# Fitting a nanobody to very short patch repair endonuclease

The site considered here, on very short patch repair endonuclease from Bacilli, poses a problem of mixed chemistry. Its helices, strands and loops place acidic and basic side chains beside nonpolar ones, so a binder must cover hydrophobic surface without stranding polar groups, which are costly to strip of water. All structures and binding outcomes below are computed, not measured.

The target sequence is: MLDVMTEEQRRKNMRAIKSVSKLESIVTKVLWKEGFRFRRNSKKLEGKPDISIKKYKVVIFIDSCFFHRCPLHGNIPKTNHEFWKKKLERNQERDKEVNQYYERLNWNILRIWEHDVKNDIEDVVRAISTFIKESKVN

The starting nanobody is: EVQLVESGGGLVQAGGSLRLSCVASGITISKRNMAWYRQPPGNERDWVATIFRRGGVYADSVKGRFTVSRDNAKNTLYLQMNSLEPEDTATYYCWDFLSLIWGQGTLVTVSS

Computed backbone of the complex, before any changes:
Amino acid sequence: MLDVMTEEQRRKNMRAIKSVSKLESIVTKVLWKEGFRFRRNSKKLEGKPDISIKKYKVVIFIDSCFFHRCPLHGNIPKTNHEFWKKKLERNQERDKEVNQYYERLNWNILRIWEHDVKNDIEDVVRAISTFIKESKVN
Amino acid sequence: EVQLVESGGGLVQAGGSLRLSCVASGITISKRNMAWYRQPPGNERDWVATIFRRGGVYADSVKGRFTVSRDNAKNTLYLQMNSLEPEDTATYYCWDFLSLIWGQGTLVTVSS
Repeated sequence: MLDVMTEEQRRKNMRAIKSVSKLESIVTKVLWKEGFRFRRNSKKLEGKPDISIKKYKVVIFIDSCFFHRCPLHGNIPKTNHEFWKKKLERNQERDKEVNQYYERLNWNILRIWEHDVKNDIEDVVRAISTFIKESKVN
Repeated sequence: EVQLVESGGGLVQAGGSLRLSCVASGITISKRNMAWYRQPPGNERDWVATIFRRGGVYADSVKGRFTVSRDNAKNTLYLQMNSLEPEDTATYYCWDFLSLIWGQGTLVTVSS
């Protein structure tokens, strides 16, 4: 069954997508400048990771606080509550399924919250850089 | 069922040390990237440190003073906190990135 969004729901959805997409671009530009090479927004890999390096079995997700219901900012909107509750709960379940998929295949998976990028992009870049370097040792 | 239980918090004077523990069940921490976060009173949670398989990455505010480690045999994540400052007062939480589970938290109060 397809969920049909109202215009108001569509606008909120698009603002959240634009916010996280901007932060992803900043993170990936810094990583690229530091010499890391990777694929962005792979459509072929499970869960469509934001960053991937197939040679080292690396996938990295930068998760919207809104869409993935982070513990700090993942409040369900009062307006259109039933719609958002259903959508956000389904996203969380899908995240668990994606995580399990990569775990069973022994891939190196990392998830980064949007709010961590906003708080200190340098810390996030260091975390991702360290993660990739450690993944190459296997 | 994944469960994370923090302990080791308490009252300590500035300049002192504490070691926090996070005992995990339902996951094998040796195969996980784990983190510590903290929530100062009346504020949002801030990232403190992440431990990968071999090393850790730290927030600038705690670098050089805090060390994250794990004991795989006990399935336990540690946060060693040295040279504590009043600004370190917070409830500390461990976090497993893949199960998306927070622990209950353990309160650290640093008095001047």

Residues are numbered sequentially along each chain, not by an antibody convention. Each variant builds on the best design so far, initially the starting nanobody.

## R54L/L98I

In the binder's CDR2, Arg54 makes a backbone hydrogen bond to target Glu134. In CDR3, Leu98 makes one to target Asn99 and rests against Asn99, Glu103 and Ile109. The binder bearing R54L/L98I is predicted to stick less well than the starting design.

Leu54 exchanges Glu134 for contact with target Arg126. Ile98 keeps its backbone bond but now lies against Ile109 and Arg111. Losing the link to Glu134 or reshaping the side chain at 98 could each be responsible.

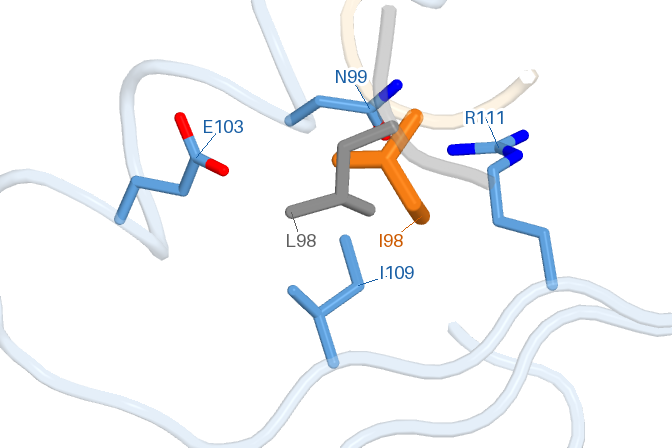
L98I with target Asn99, Glu103, Ile109 and Arg111; in close-ups the old side chain is gray, the new one orange and target residues blue. Throughout, dashed lines are the polar contacts of just the one model drawn; the text goes by what most predictions agree on, which may be fewer bonds.

## R53T/R54K/W95F

Binder Arg53 grazes target Glu134 and Asn138, Arg54 bonds to Glu134, and Trp95 in CDR3 covers target Pro71. This variant brings a loss of predicted affinity.

Phe95 still meets Pro71, but neither Thr53 nor Lys54 holds a steady contact. Lysine preserves the charge, so charge alone seems insufficient to keep this part of CDR2 engaged.

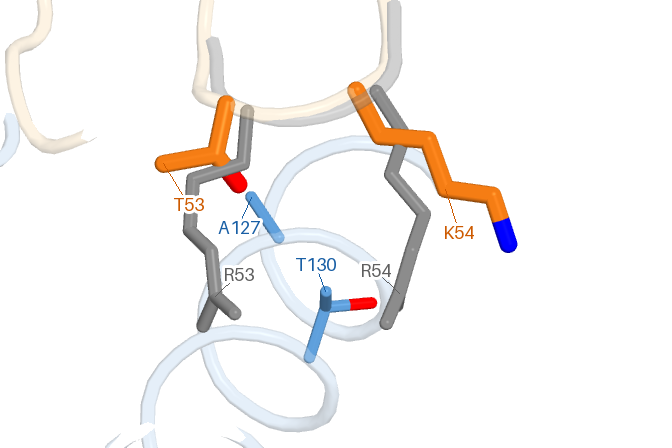
R53T/R54K with target Ala127 and Thr130, the old binder superimposed on the new pose.

## V57I/F97I/L98F

Val57 in CDR2 touches target Ala127, Phe97 in CDR3 leans on target Arg111, and Leu98 spans Asn99, Glu103 and Ile109. This form is expected to perform worse than the starting design.

Ile57 shifts to target Val124 and Ile97 to Trp113, while binder Leu100 reaches Gln92. Phe98 touches only Asn99, without the backbone bond, suggesting that a rigid ring fits poorly in leucine's place.

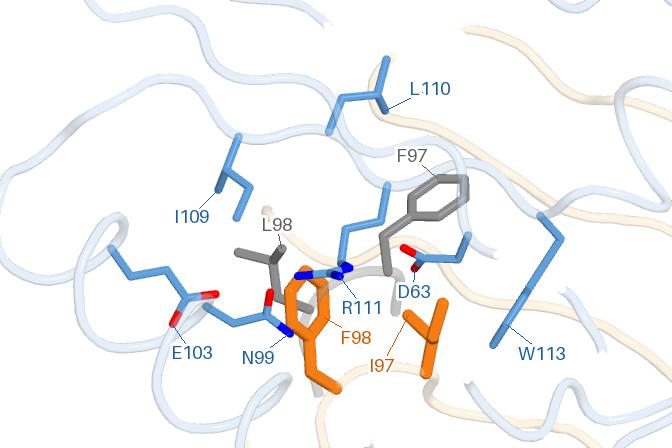
L98F and F97I with target Asn99, Glu103, Ile109, Arg111 and Trp113.

## G55I/F97H

Gly55 in CDR2 has no steady partner, and Phe97 contacts only target Arg111. The binder bearing G55I/F97H is predicted to hold the target more tightly and becomes the best design so far.

Ile55 covers Ala127 and Thr130 on a target helix. His97 hydrogen-bonds to target Asp63 and the Arg111 backbone while lying along Arg111, Ile112 and Trp113. Elsewhere, binder Arg45 bonds to the Pro71 backbone, Phe52 reaches Ile112 and Leu100 reaches Gln92. Added nonpolar surface and a ring able to hydrogen-bond may both contribute.

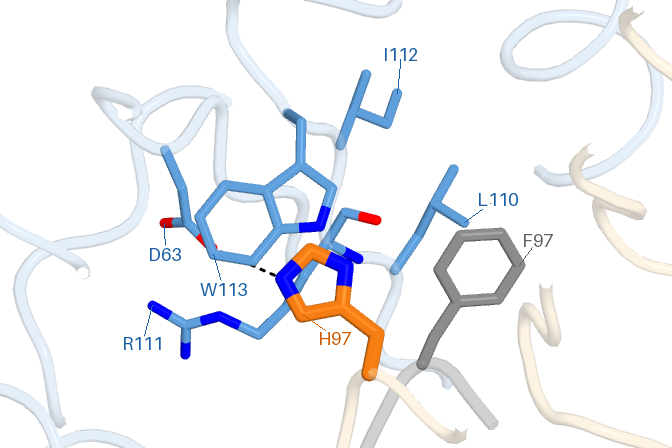
F97H with target Asp63, Arg111, Ile112 and Trp113.

## R32E/L98K

Arg32 in CDR1 forms a salt bridge with target Glu103, and Leu98 now sits against Asn99, Ile109 and Arg111. Predicted affinity falls with this variant.

Glu32 puts a negative charge beside Glu103, probably turning attraction into repulsion. Lys98 retains only Asn99. Binder Arg45 also loses its bond to Pro71, and Ile55 its contact with Thr130.

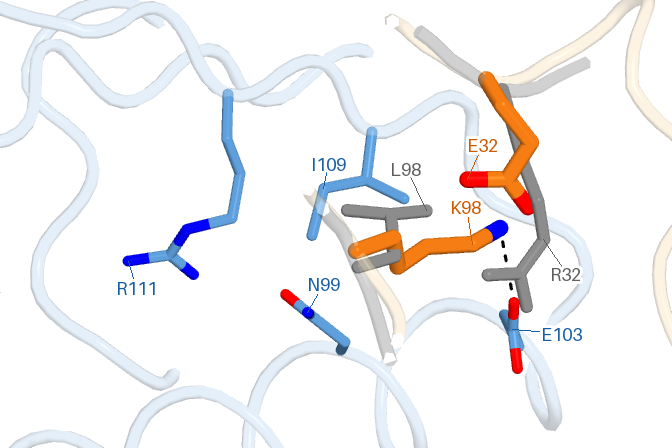
L98K and R32E with target Asn99, Glu103, Ile109 and Arg111.

## N33D/W95Y/S99D

Asn33 in CDR1 touches target Leu110 and hydrogen-bonds to the Arg111 backbone. Binder Trp95 covers Pro71, and Ser99 in CDR3 brushes target Lys96. In the model, this form performs on a par with the best design so far and is not carried forward.

Tyr95 maintains the Pro71 contact, and Asp33 keeps Leu110 without the hydrogen bond. Asp99 approaches the like charge of Glu103, and binder Leu98 leaves Ile109. These apparent drawbacks may be minor or offset; the contacts do not say which.

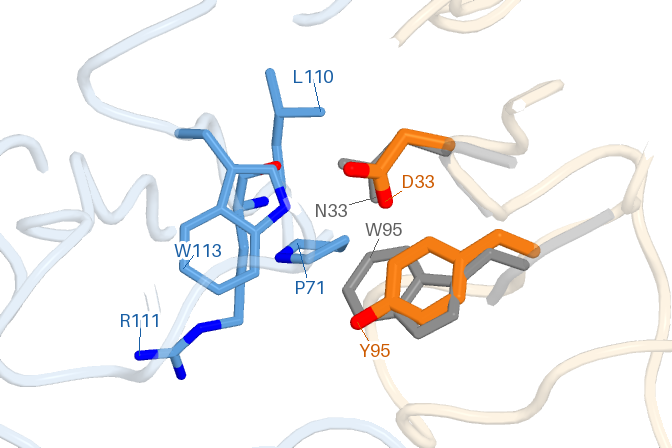
N33D and W95Y with target Pro71, Leu110, Arg111 and Trp113.

## N33S/L100I

Binder Asn33 engages target Leu110 and the Arg111 backbone, while Leu100 in CDR3 lies across the helical residues Gln92 and Lys96. The N33S/L100I binder is predicted to stick better than the best design so far and replaces it.

Ser33 only skims Leu110 and Arg111, and Ile100 has the same partners as leucine. The contacts do not explain the gain, though they suggest that the hydrogen bond at 33 is dispensable.

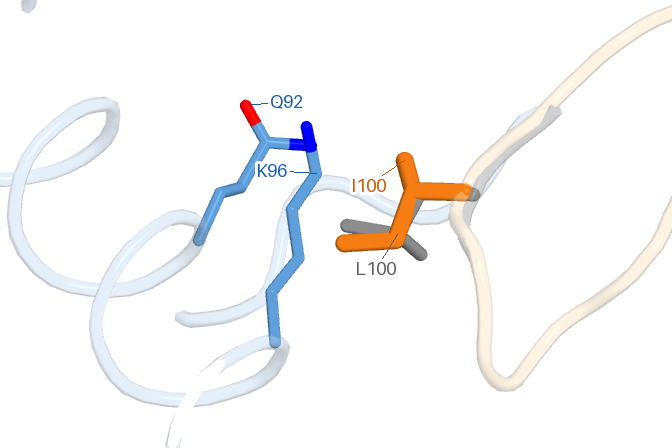
L100I with target Gln92 and Lys96.

## R54Y/L98I

Binder Arg54 now lies against target Glu134 in a salt bridge, and Leu98 contacts Asn99, Ile109 and Arg111. This variant shows a large loss of predicted affinity.

Tyr54 scarcely reaches Glu134, although binder Arg53 now touches it. Ile98 preserves leucine's contacts, but Ile100 leaves Gln92. A bulky ring that fails to pair with Glu134 is a plausible cause, as is isoleucine's branching near the CDR3 backbone.

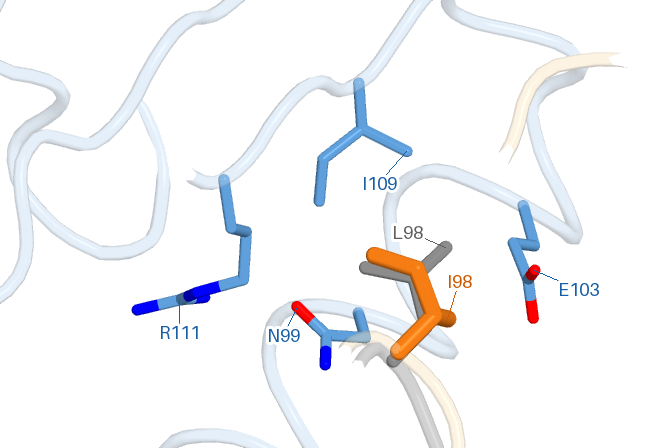
L98I with target Asn99, Glu103, Ile109 and Arg111.

## R54S/Y58F

Binder Arg54 is paired with target Glu134, and Tyr58 in CDR2 makes a backbone hydrogen bond to target Asn119. This form is computed to outperform the best design so far, and both changes are kept.

Ser54 hydrogen-bonds to Glu134, binder Arg53 settles against the same residue, and Phe58 has no steady contact. The salt bridge thus appears unnecessary. A short hydroxyl side chain may satisfy the carboxylate with less flexibility to lose, though Y58F could also contribute.

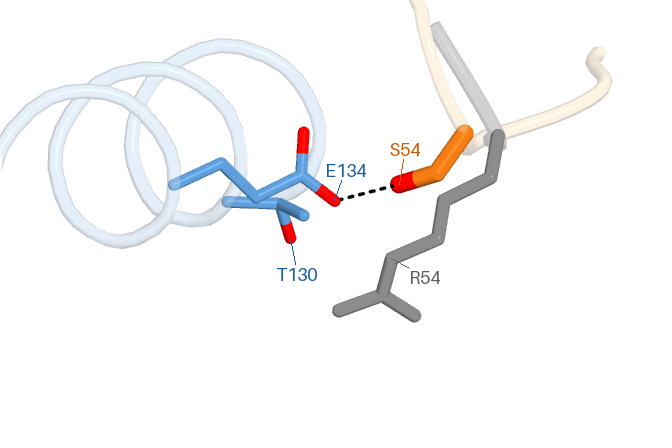
R54S with target Thr130 and Glu134.

## S33Q/I55L/S99G

Binder Ser33 skims target Leu110 and Arg111, Ile55 covers Ala127 and Thr130, and Ser99 brushes Lys96. The binder bearing these changes is predicted to grip more firmly and becomes the best design so far.

Gln33 restores a hydrogen bond to the Arg111 backbone, Leu55 lies against Arg126 and Ala127, and Gly99 remains peripheral. Binder Phe52 loses Asp116, Arg53 leaves Glu134, and His97 no longer bonds to Asp63. Glutamine's reach, leucine's shape or glycine's flexibility may outweigh these losses.

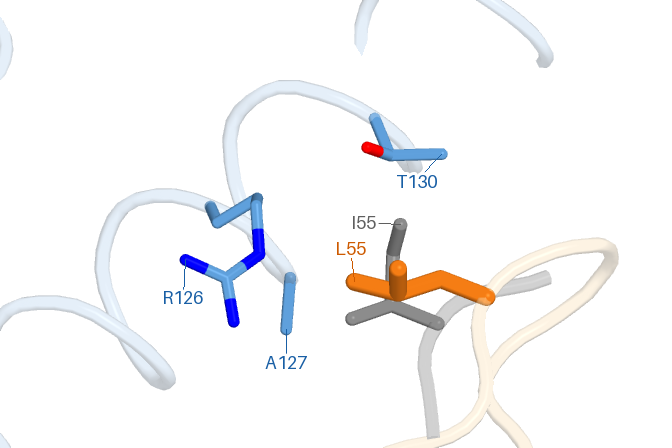
I55L with target Arg126, Ala127 and Thr130.

## Q33N/L98N/I100L

Binder Gln33 bonds to the target's Arg111 backbone, Leu98 nestles among Asn99, Glu103, Ile109 and Arg111, and Ile100 touches Gln92 and Lys96. The variant lowers predicted affinity.

Asn33 and Leu100 keep their predecessors' contacts. Asn98 retains the backbone bond to Asn99 and adds a hydrogen bond to Glu103, but gives up leucine's packing. The polar bond probably fails to repay the lost hydrophobic burial.

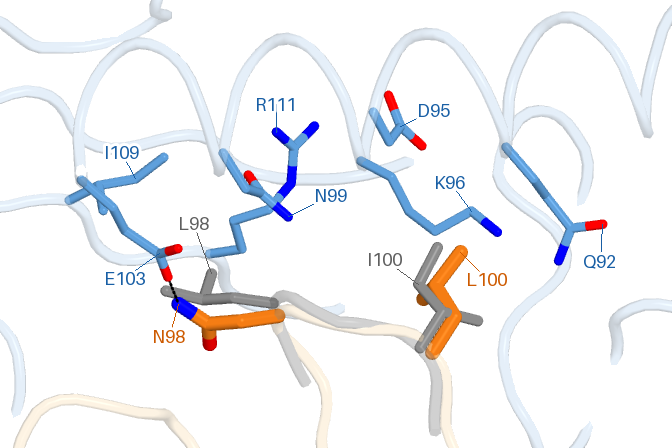
L98N and I100L with target Gln92, Lys96, Asn99, Glu103, Ile109 and Arg111.

## R53T/L55N

Binder Arg53 now hydrogen-bonds to target Asn108 and rests on Phe131, while Leu55 covers Arg126 and Ala127. This form is expected to perform worse than the best design so far.

Thr53 keeps Phe131 and trades Asn108 for a hydrogen bond to Glu134. Asn55 merely grazes Thr130, so the likely cost is uncovering helix surface that suits a nonpolar partner.

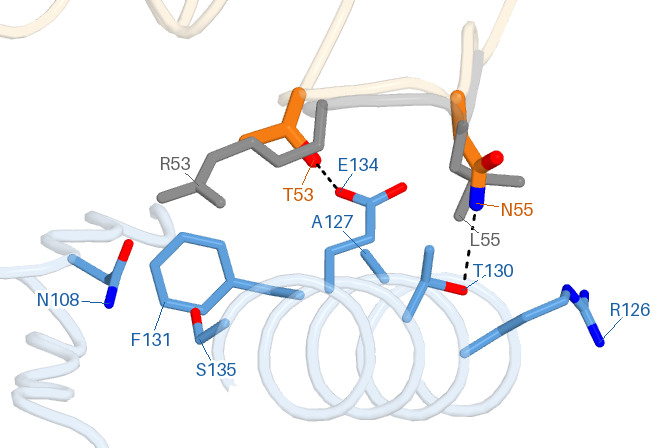
R53T and L55N with target Asn108, Arg126, Ala127, Thr130, Phe131 and Glu134.

## F52Y/L98K

Phe52 in CDR2 sits on a hydrophobic patch of target Leu110, Ile112 and Ala127, and Leu98 occupies its site beside Ile109. The F52Y/L98K binder is predicted to stick far less well than the best design so far.

Tyr52 keeps the same neighbors, though its hydroxyl may be poorly accommodated. Lys98 abandons Asn99 and Ile109 for salt bridges with target Asp63 and Asp95, near the like charge of Arg111, and binder Ile100 loses Lys96. The ion pairs apparently cannot compensate for the displaced contacts.

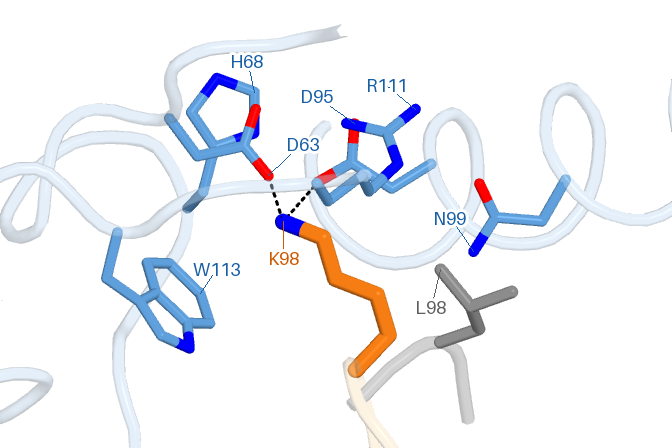
L98K with target Asp63, Asp95, Asn99 and Arg111, the old binder superimposed on the new pose.

## L55F/L98I

Binder Leu55 touches target Arg126 and Ala127, and Leu98 contacts Asn99, Glu103, Ile109 and Arg111. The result is a drop in predicted affinity.

Phe55 extends its coverage to Thr130, but Ile98 loses Ile109 and Arg111. Every variant containing L98I has fallen behind, which suggests that leucine's shape matters, although the change never appears alone.

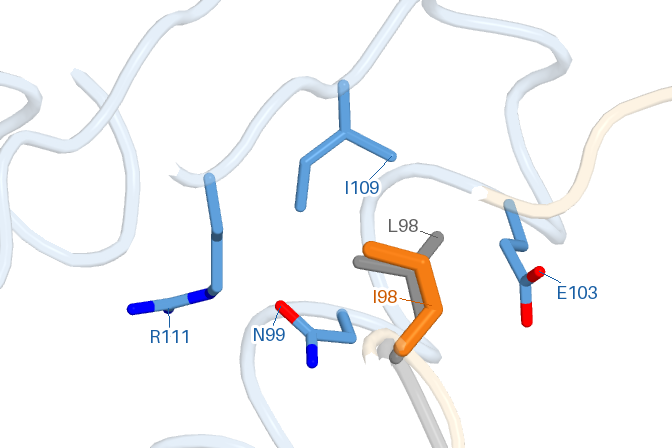
L98I with target Asn99, Glu103, Ile109 and Arg111.

## S54K/I100G

Binder Ser54 hydrogen-bonds to target Glu134 through backbone and side chain, and Ile100 lies across Gln92 and Lys96. Against the target, this form is modelled as weaker than the best design so far.

Lys54 touches Glu134 without a hydrogen bond or salt bridge, and Gly100 has no steady contact. Either the lost polar anchor or the lost packing could account for the decline.

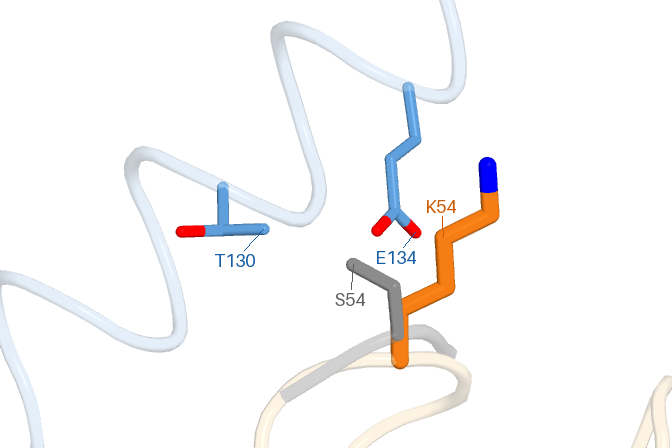
S54K with target Thr130 and Glu134.

## What the target wants from a binder

The best design overall comes from the S33Q/I55L/S99G variant and carries N33Q/R54S/G55L/Y58F/F97H/S99G/L100I relative to the start. Its predicted binding is far better than the starting nanobody's, and its interface is modelled with confidence.

Its sequence is: EVQLVESGGGLVQAGGSLRLSCVASGITISKRQMAWYRQPPGNERDWVATIFRSLGVFADSVKGRFTVSRDNAKNTLYLQMNSLEPEDTATYYCWDHLGIIWGQGTLVTVSS

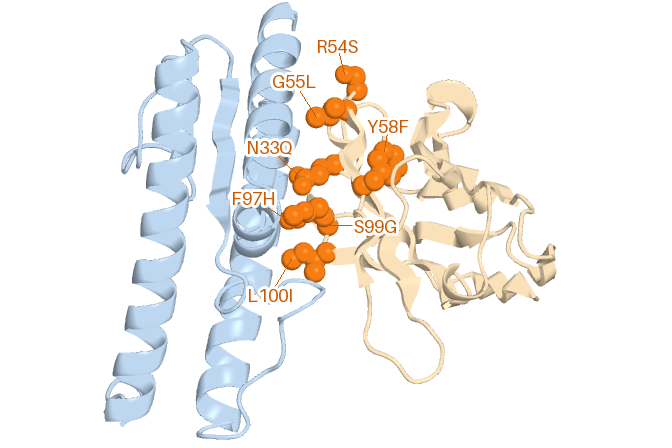
The final complex, with the target pale blue, the binder pale orange and side chains that differ from the start as orange spheres.

Because changes always came in groups, individual preferences remain inferences. The predictions favor a hydrophobic center: binder Phe52 over target Leu110, Ile112 and Ala127, an aliphatic residue at 55 against Ala127, and Leu98 beside Ile109, its backbone bonded to Asn99. Binder Ile100 covers Gln92 and Lys96, while Trp95 and the framework residues Tyr37, Arg45 and Trp102 gather around target Pro71 and Leu72.

Around this center they favor well-placed polar groups: binder Arg32 opposite target Glu103, Gln33 at the Arg111 backbone, Arg53 at Asn108 and Phe131, Ser54 at Glu134, and His97 along Arg111 and Trp113.

They disfavor variants with an acid at binder position 32, tyrosine at 52, threonine at 53, leucine, lysine or tyrosine at 54, asparagine or phenylalanine at 55, or glycine at 100. Most consistently, they favor keeping Leu98, since isoleucine, phenylalanine, lysine and asparagine there all accompany weaker predicted binding.